# Designing a minibinder against a CARD domain-containing protein

The target is a CARD domain-containing protein from *Amphimedon queenslandica*.

Target sequence: MSLSDPVNINRSPPTAPFPPTQNSTFRGDIAHKAMTECTGMIKDYGIDNIHFLVDKLLEHKIISERKKKEITDGYTRQTAGERMDELLHIISSSIKMDGEVFGIFIDILREEGTRVTNALAGKLMEKYKE

Starting binder: LEGLSPGEKRSFRAYERRRRKIRAVQELGWAVDDVLFDVQLAVEDLLEGAGDPKGAKAFRKAAMKFRFAVPDAIYALANQ

This is the structural model for those sequences.
């Protein structure tokens, strides 16, 4: 099955005791480029439910508990836009380190399943495949 | 591990090693960023308390730009 079939690349690795049955098919460099090219669109569309995104990123250990609080709690002077910029940068940098994060991010967008988040997931995959 | 071919076992062990390395790099990045974030907050508070909110904002933007570079630098070091 080729990379043109996105269904095969959206699974997270299982936890112990069983080994995962899949290898990551996302290349970090290509996925990072796709993410970077979509950053402007992601900010323009606006993710209304940042709490869902942050909770899922924490669940997948892409961010720390402290980072979740920094982004979602109002105790810092950072603006909502600055917090979104930071979150997207964390995701983009994580993708560069680990292409599997790209698939996880797309899965999170599709799990939320709004018109906007599904469109973002589709565009990210479209840019990855270019 | 029962029922996996030798190739599947090698794949799984390689995957586990890669995941452990990535995790260690992430935790290092988090620890460094926690320190830098504490510094950012303290300096912002000092400047706000001194009546320099423009300076606080300028420092925040510079500190965030520096903090954004931290994962990239740590990744490059850990993979070279």
């Amino acid at each position: 099955m080729s990379l043109s079939d996105p269904v095969n690349i959206n699974r997270s690795p299982p936890t112990a005791p069983f080994p995962p049955t899949q290898n990551s098919t996302f290349r970090g460099d290509i996925a990072h480029k796709a993410m970077t090219e979509c950053t402007g669109m992601i900010k323009d569309y606006g993710i209304d439910n940042i709490h869902f995104l942050v909770d899922k990123l924490l669940e997948h250990k892409i961010i720390s508990e402290r980072k979740k609080k920094e982004i979602t709690d109002g105790y810092t002077r950072q603006t909502a836009g600055e917090r979104m910029d930071e979150l997207l940068h964390i995701i983009s940098s994580s993708i560069k380190m680990d292409g599997e994060v790209f698939g996880i991010f797309i899965d999170i967008l599709r799990e939320e399943g709004t018109r906007v988040t599904n469109a973002l997931a589709g565009k990210l995959m479209e840019k990855y495949k270019e | 591990l029962e029922g996996l071919s030798p190739g599947e076992k090698r794949s799984f062990r390689a995957y586990e090693r890669r995941r452990r390395k990535i995790r260690a790099v992430q935790e290092l990045g988090w620890a460094v960023d926690d320190v830098l974030f504490d510094v950012q907050l303290a300096v912002e508070d000092l400047l706000e308390g001194a009546g320099d909110p423009k300076g606080a904002k300028a420092f925040r933007k510079a500190a965030m730009k520096f903090r954004f570079a931290v994962p990239d630098a740590i990744y490059a070091l850990a993979n070279q």

All structures and binding changes described here are computed predictions, not measurements.

## Contacts along both helices

The first design combines Leu4→Tyr, Trp30→His and Gln40→Arg. Binder Leu4 grazes target Pro19, while on helix 1 Trp30 rests against target Lys61, Ile63 and Ser64, and Gln40 hydrogen-bonds to target Gln78. Predicted binding is much weaker. Tyr4 and His30 find hydrogen bonds to the target backbone, but His30 leaves target Lys61 and Arg40 hardly engages. Lost packing around target Thr76 to Gln78 may outweigh the gains.

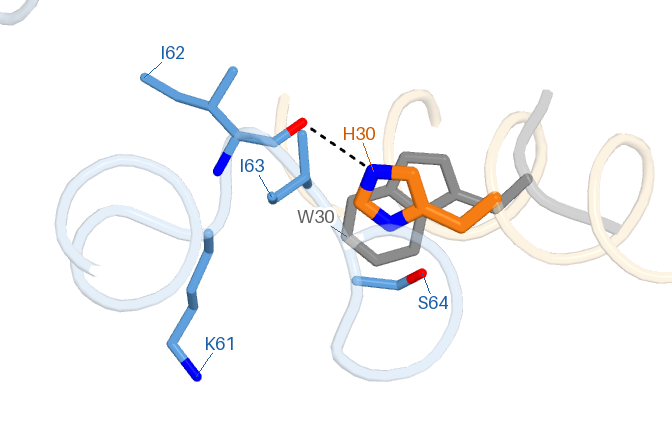
Trp30→His beside target Lys61 to Ser64, with the old side chain gray, the new one orange and target residues blue. Only one of the repeated predictions is pictured each time, with dashes for its possible hydrogen bonds; some don't hold up in repeat predictions, and the text doesn't count them.

Phe37→Leu, Met64→His and Phe68→Thr come next. Phe37 covers target Glu70, Tyr75 and Thr76; on helix 2, Met64 meets target Gln78 and Glu82, and Phe68 lies across target Asp85, Glu86 and His89. The calculation disfavors this design. Leu37 shifts to target Arg66, His64 hydrogen-bonds to target Glu86, and Thr68 only brushes target His89, suggesting that too much packing is lost.

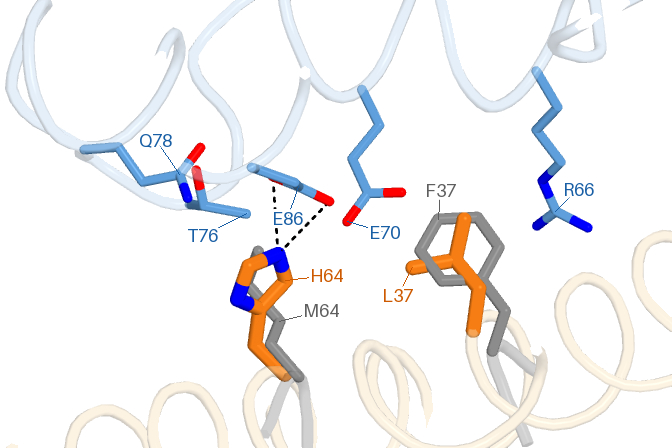
Phe37→Leu and Met64→His near target Arg66, Glu70 and Glu86, with the old binder overlaid on the new pose.

Ile22→Lys, Phe68→His and Tyr75→Phe alter binder residues that contact target Asp98, the His89 patch and Met97, respectively. The result is a far poorer predicted binder. Lys22 pairs with target Asp98, but binder Arg19 loses that partner, so the salt bridge may merely change hands. His68 hydrogen-bonds to target Glu86 while leaving Asp85, and Phe75 stays on target Met97.

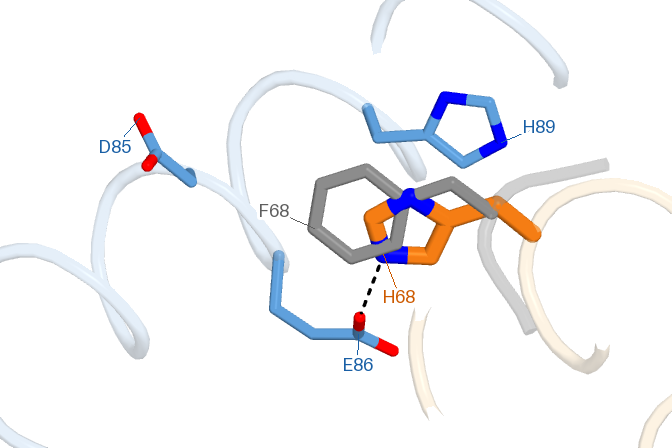
Phe68→His beside target Asp85, Glu86 and His89.

The following design carries Phe12→Gln, Arg67→Gln and Asp72→Glu. Originally, Phe12 sits on target Pro20, Arg67 forms salt bridges with target Glu70 and Glu86, and Asp72 hydrogen-bonds to target Ser93. It is predicted to bind more weakly. Glu72 reaches target Lys96, but Gln12 makes only glancing contact and Gln67 none that persists. Removing a positive charge from an acidic patch is one plausible cost.

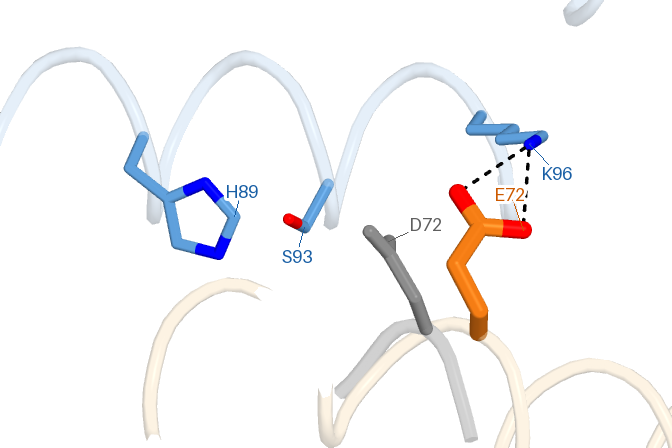
Asp72→Glu near target His89, Ser93 and Lys96.

Phe12→Ile and Arg67→Asn revisit those contacts, joined by Asp33→Trp, which replaces the helix 1 partner of target Lys67. The calculation strongly disfavors the combination and cannot place the binder reliably. Breaking the charge pairs at positions 33 and 67 could be responsible, though no new contacts can be read.

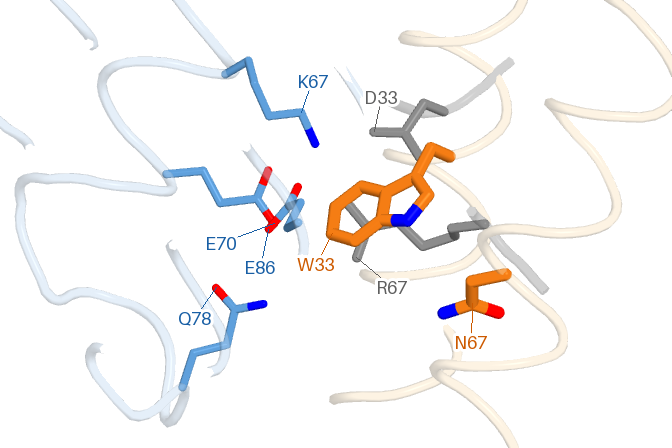
Asp33→Trp and Arg67→Asn with target Lys67, Glu70, Gln78 and Glu86.

## Around target Arg66 and His89

With the starting sequence still the working design, Leu4→Met, Arg23→Asp and Asp34→Tyr are introduced. Leu4 is peripheral, Arg23 packs against target Lys61 and hydrogen-bonds to its backbone, and Asp34 pairs with target Arg66. This variant is predicted to bind more tightly and becomes the working design. Tyr34 packs against target Arg66 and adds a backbone hydrogen bond; Met4 and Asp23 make no lasting contact. Elsewhere, binder Arg18 and Tyr75 reach target Met97 and Ser94, respectively, so a slight resettling may contribute.

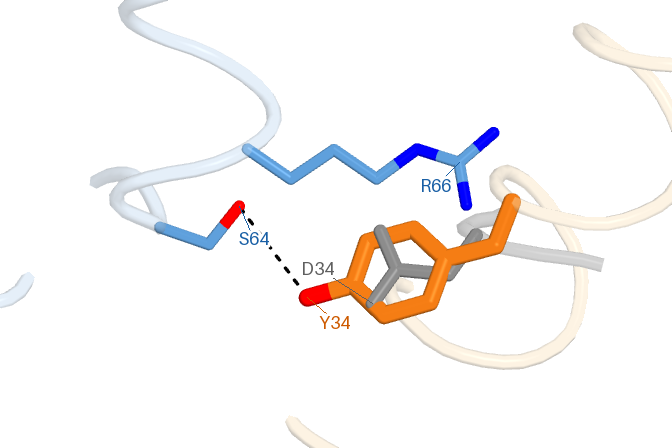
Asp34→Tyr beside target Ser64 and Arg66.

Met4→Leu and Tyr34→Asp restore the original residues at the free loop position and opposite target Arg66, while Pro71→Arg replaces a helix 2 residue resting on target Ser93. The calculation favors this design, and it is carried forward. Asp34 regains its salt bridge. Arg71 pairs with target Glu86, hydrogen-bonds to His89 and lies along Ile90 and Ser93. A long, positive side chain seems to suit this site despite nearby target Lys67, and removing proline may steady the helix, but the mutation is not tested alone.

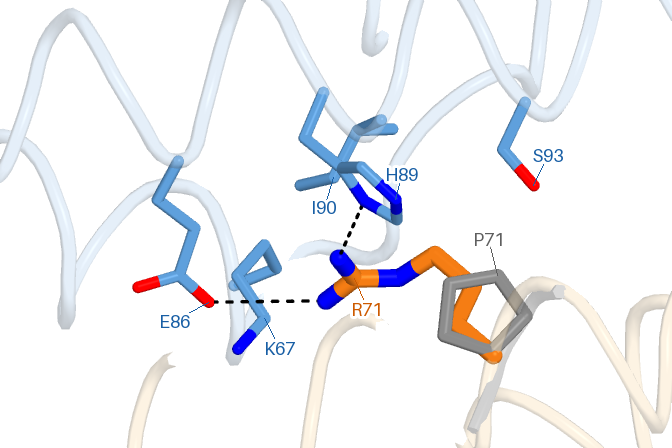
Pro71→Arg among target Lys67, Glu86, His89, Ile90 and Ser93.

## The surface near target Met97

Leu41→Ile, Asp72→Glu and Tyr75→Phe are conservative mutations. Leu41 touches target Thr76, Asp72 hydrogen-bonds to target His89 and Ser93, and Tyr75 covers target Ser93, Ser94 and Met97. Predicted binding is essentially unchanged, so the working design stays. Ile41 and Phe75 keep the same partners, and Glu72 holds target His89. The hydroxyl of binder Tyr75 appears dispensable.

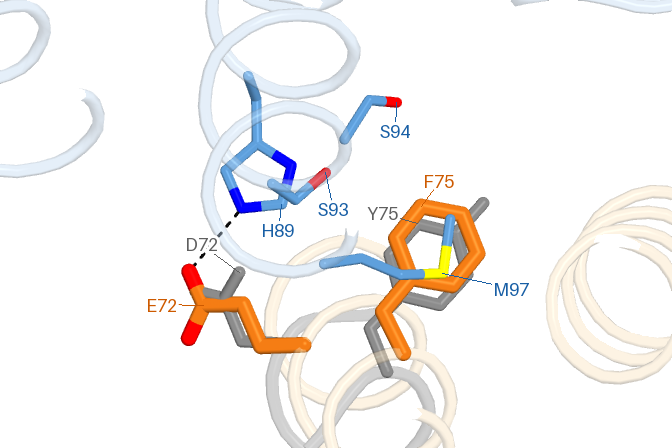
Tyr75→Phe and Asp72→Glu beside target His89, Ser93, Ser94 and Met97.

Glu16→Leu and Asp23→Gln change positions without stable contacts, and Gln26→Arg replaces a hydrogen-bond partner of the target Lys61 backbone. The calculation shows no clear preference. Leu16 remains free, Gln23 takes over the backbone bond, and Arg26 packs against target Ile62 and Met97 while pairing with Asp98. Losses elsewhere, including binder Glu48's salt bridge to target Arg77, may offset these additions.

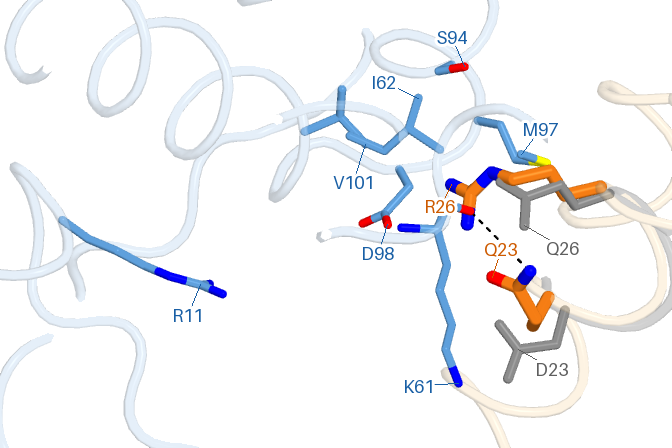
Gln26→Arg and Asp23→Gln near target Lys61, Ile62, Met97 and Asp98.

In the next design, Ile22→Val and Ala78→Val alter residues lying against target Met97, and Asp33→Tyr removes the carboxylate paired with target Lys67. It is a much poorer predicted binder, with no dependable docking arrangement. An aromatic ring may fit badly among the charges around position 33, although either valine could also contribute.

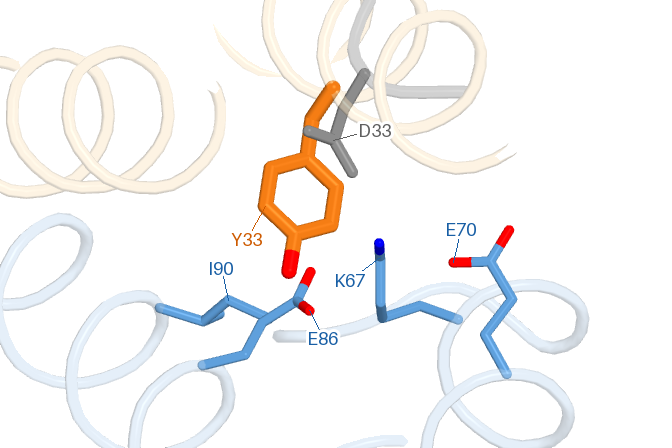
Asp33→Tyr near target Lys67, Glu70, Glu86 and Ile90, with the variant overlaid on the earlier design's pose.

Lys61→Tyr, Phe68→Thr and Ala78→Glu all fall on binder helix 2, where the old residues contact target Glu82, the His89 patch and Met97, respectively. The design is predicted to bind far more weakly, and its placement is uncertain. Losing a salt bridge, shrinking an aromatic side chain and putting charge beside methionine are all possible causes.

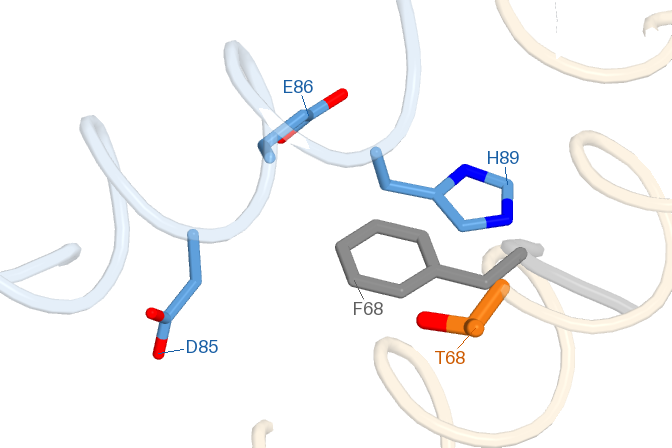
Phe68→Thr near target Asp85, Glu86 and His89, with the variant overlaid on the earlier design's pose.

## The rim and the charged center

Asp23→Arg, Pro53→Lys and Gln80→Leu replace residues that have no persistent target partner. The design is about as good a predicted binder as the working design. None of the new side chains engages the target either, which probably explains the indifference.

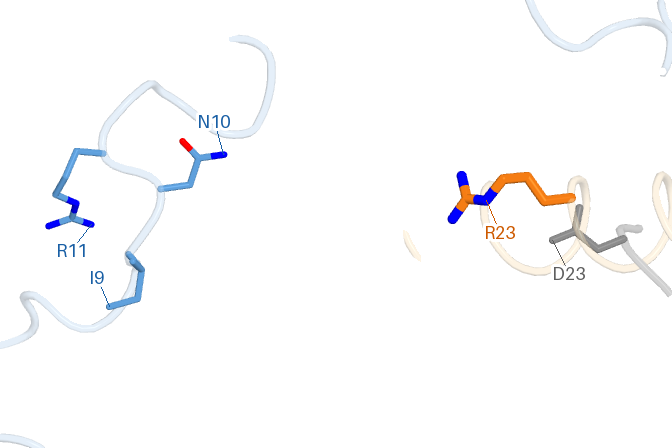
Asp23→Arg near target Ile9, Asn10 and Arg11.

Asp23→Arg returns alongside Gln26→Tyr and Arg60→Lys. Gln26 binds the target Lys61 backbone, and Arg60 lies along target Arg77 and Gln78 while pairing with Glu82. Predicted binding changes little. Arg23 supplies the backbone bond, Tyr26 contacts target Ile62, Ser94 and Met97, and Lys60 retains the salt bridge. Binder Gln40 and Lys61 lose their polar contacts, perhaps cancelling any gain.

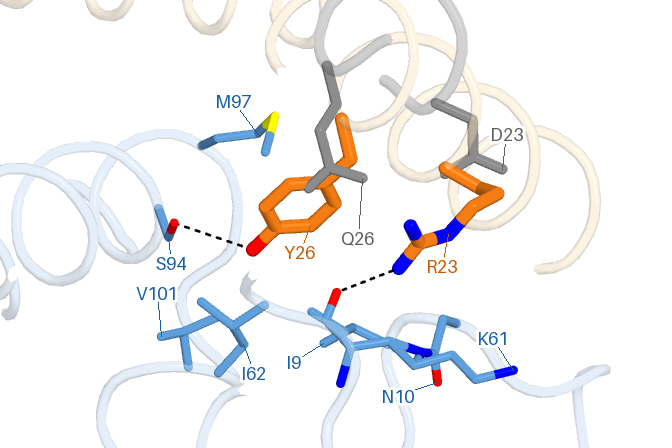
Gln26→Tyr and Asp23→Arg near target Lys61, Ile62, Ser94 and Met97.

Asp33→Glu, Arg67→Pro and Phe68→Leu change the binder's partners for target Lys67, Glu86 and His89, respectively. This combination is heavily disfavored by the calculation, which yields no trustworthy complex. Proline removes a charge and could distort helix 2, so the result does not establish whether glutamate is tolerated at position 33.

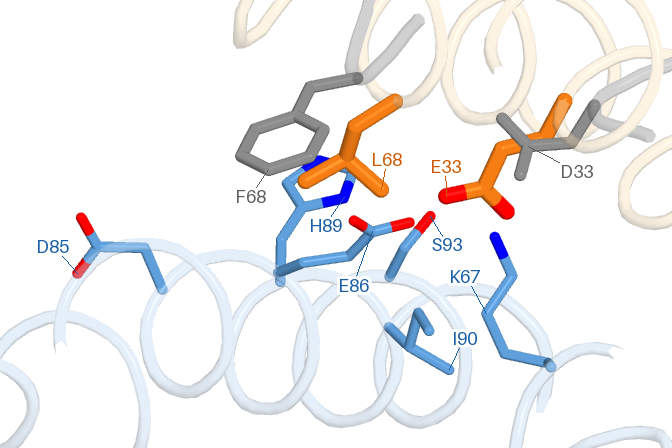
Phe68→Leu and Asp33→Glu near target Lys67, Glu86 and His89, with the variant overlaid on the earlier design's pose.

Another design makes Glu44→Ala, Lys61→Arg and Arg67→Phe. Glu44 rests against target Arg77, while binder Lys61 and Arg67 pair with target Glu82 and Glu86. Weaker binding is predicted. Arg61 preserves its salt bridge, but Ala44 and Phe67 disengage, and contacts with target Gln78 fall away. The pattern again suggests a role for positive charge at position 67.

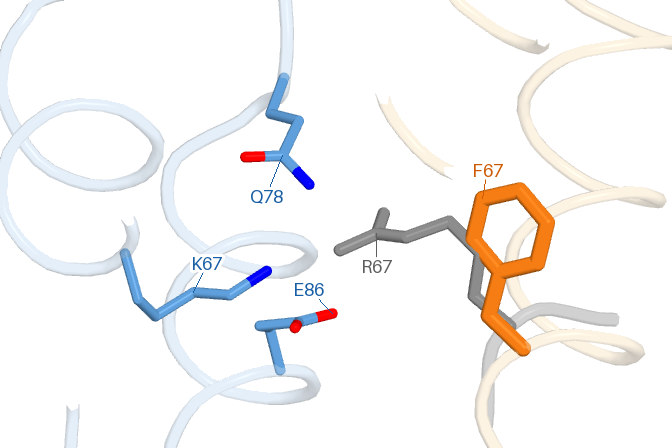
Arg67→Phe near target Lys67, Gln78 and Glu86.

Arg19→Gln replaces the helix 1 residue bridging target Asp98 and Glu100, accompanied by Asp23→Arg and Ala73→Lys at unengaged positions. The calculation treats this design as roughly equivalent. Gln19 only skims the acidic pair, and Arg23 and Lys73 stay free. These salt bridges may add little because they lie near the rim, where water competes.

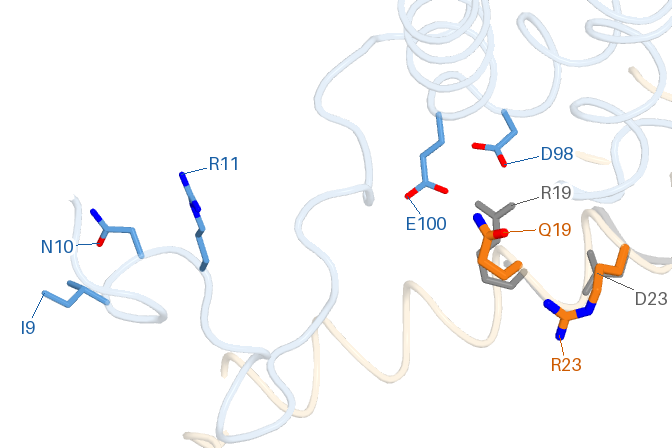
Arg19→Gln and Asp23→Arg near target Arg11, Asp98 and Glu100.

## Between target Thr76 and Ser93

Asp45→Glu, Phe68→Leu and Arg71→Ile alter the salt bridge to target Arg77 and the neighboring side chains covering target Glu86 and His89. The design is predicted to bind about as tightly as the working design. Glu45 disengages and Ile71 merely grazes target Ser93, but Leu68 still packs against target Glu86 and His89. Binder Met64 and Arg67 gain contacts with target Glu86 and Glu70, respectively. These may compensate, and neither Phe68 nor Arg71 appears indispensable.

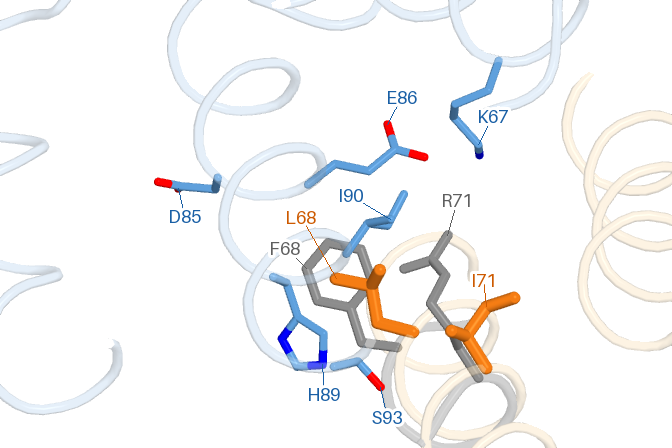
Phe68→Leu and Arg71→Ile near target Glu86, His89, Ile90 and Ser93.

Gln26→Lys, Phe37→Tyr and Gln40→Glu act on helix 1. The glutamines hydrogen-bond to the target Lys61 backbone and Gln78, respectively, and Phe37 covers target Glu70, Thr76 and Gln78. No appreciable change in binding is predicted. Lys26 keeps the backbone bond, and Tyr37 stays on target Glu70 while hydrogen-bonding to Thr76, possibly balancing Glu40's loss of contact.

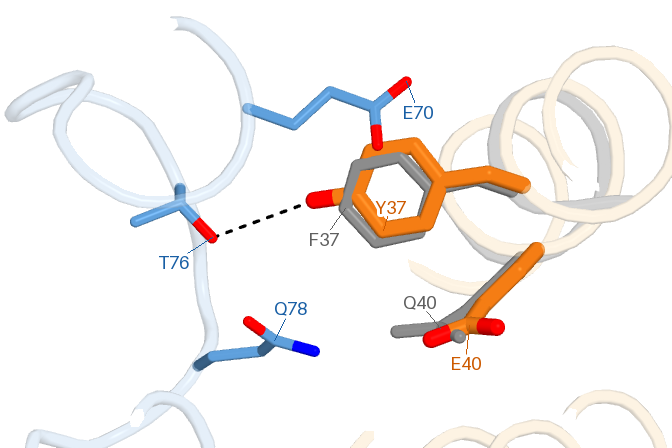
Phe37→Tyr and Gln40→Glu beside target Glu70, Thr76 and Gln78.

## What the target asks of a binder

The best design is the one that introduces Arg71. It differs from the start only by Arg23→Asp and Pro71→Arg, yet is predicted to bind much more tightly, with a confidently modelled interface.

Final binder: LEGLSPGEKRSFRAYERRRRKIDAVQELGWAVDDVLFDVQLAVEDLLEGAGDPKGAKAFRKAAMKFRFAVRDAIYALANQ

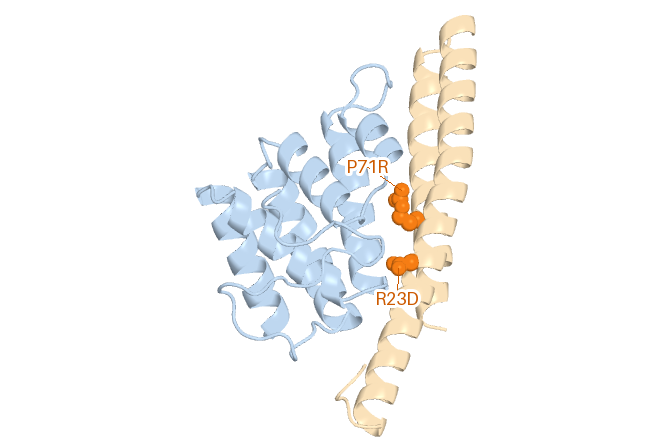
The final complex, with the target pale blue, the binder pale orange and side chains that differ from the start shown as orange spheres.

The predictions favor complementary charges at the center: binder Asp33 opposite target Lys67, and binder Arg67 opposite target Glu86. Every design that replaces either is disfavored, although always with other mutations present. Arginine at binder position 71 adds contacts from target Glu86 to Ser93, but its loss can be absorbed. Acidic residues on helix 1 face target Arg66 and Arg77, and basic residues at binder positions 60 and 61 face target Glu82.

Around these charges, the favored designs offer broad packing surfaces: tryptophan at binder position 30, an aromatic ring at 37 and 75, and phenylalanine at 68, where leucine can also serve. Binder Ile22 and Ala78 provide nonpolar contact with target Met97. Positions 23 and 26 accept varied side chains, and extra contacts there bring no clear predicted gain.

The calculations argue against bulky aromatics at position 33, uncharged residues at 67, polar replacements at 68, and trading broad packing for isolated hydrogen bonds.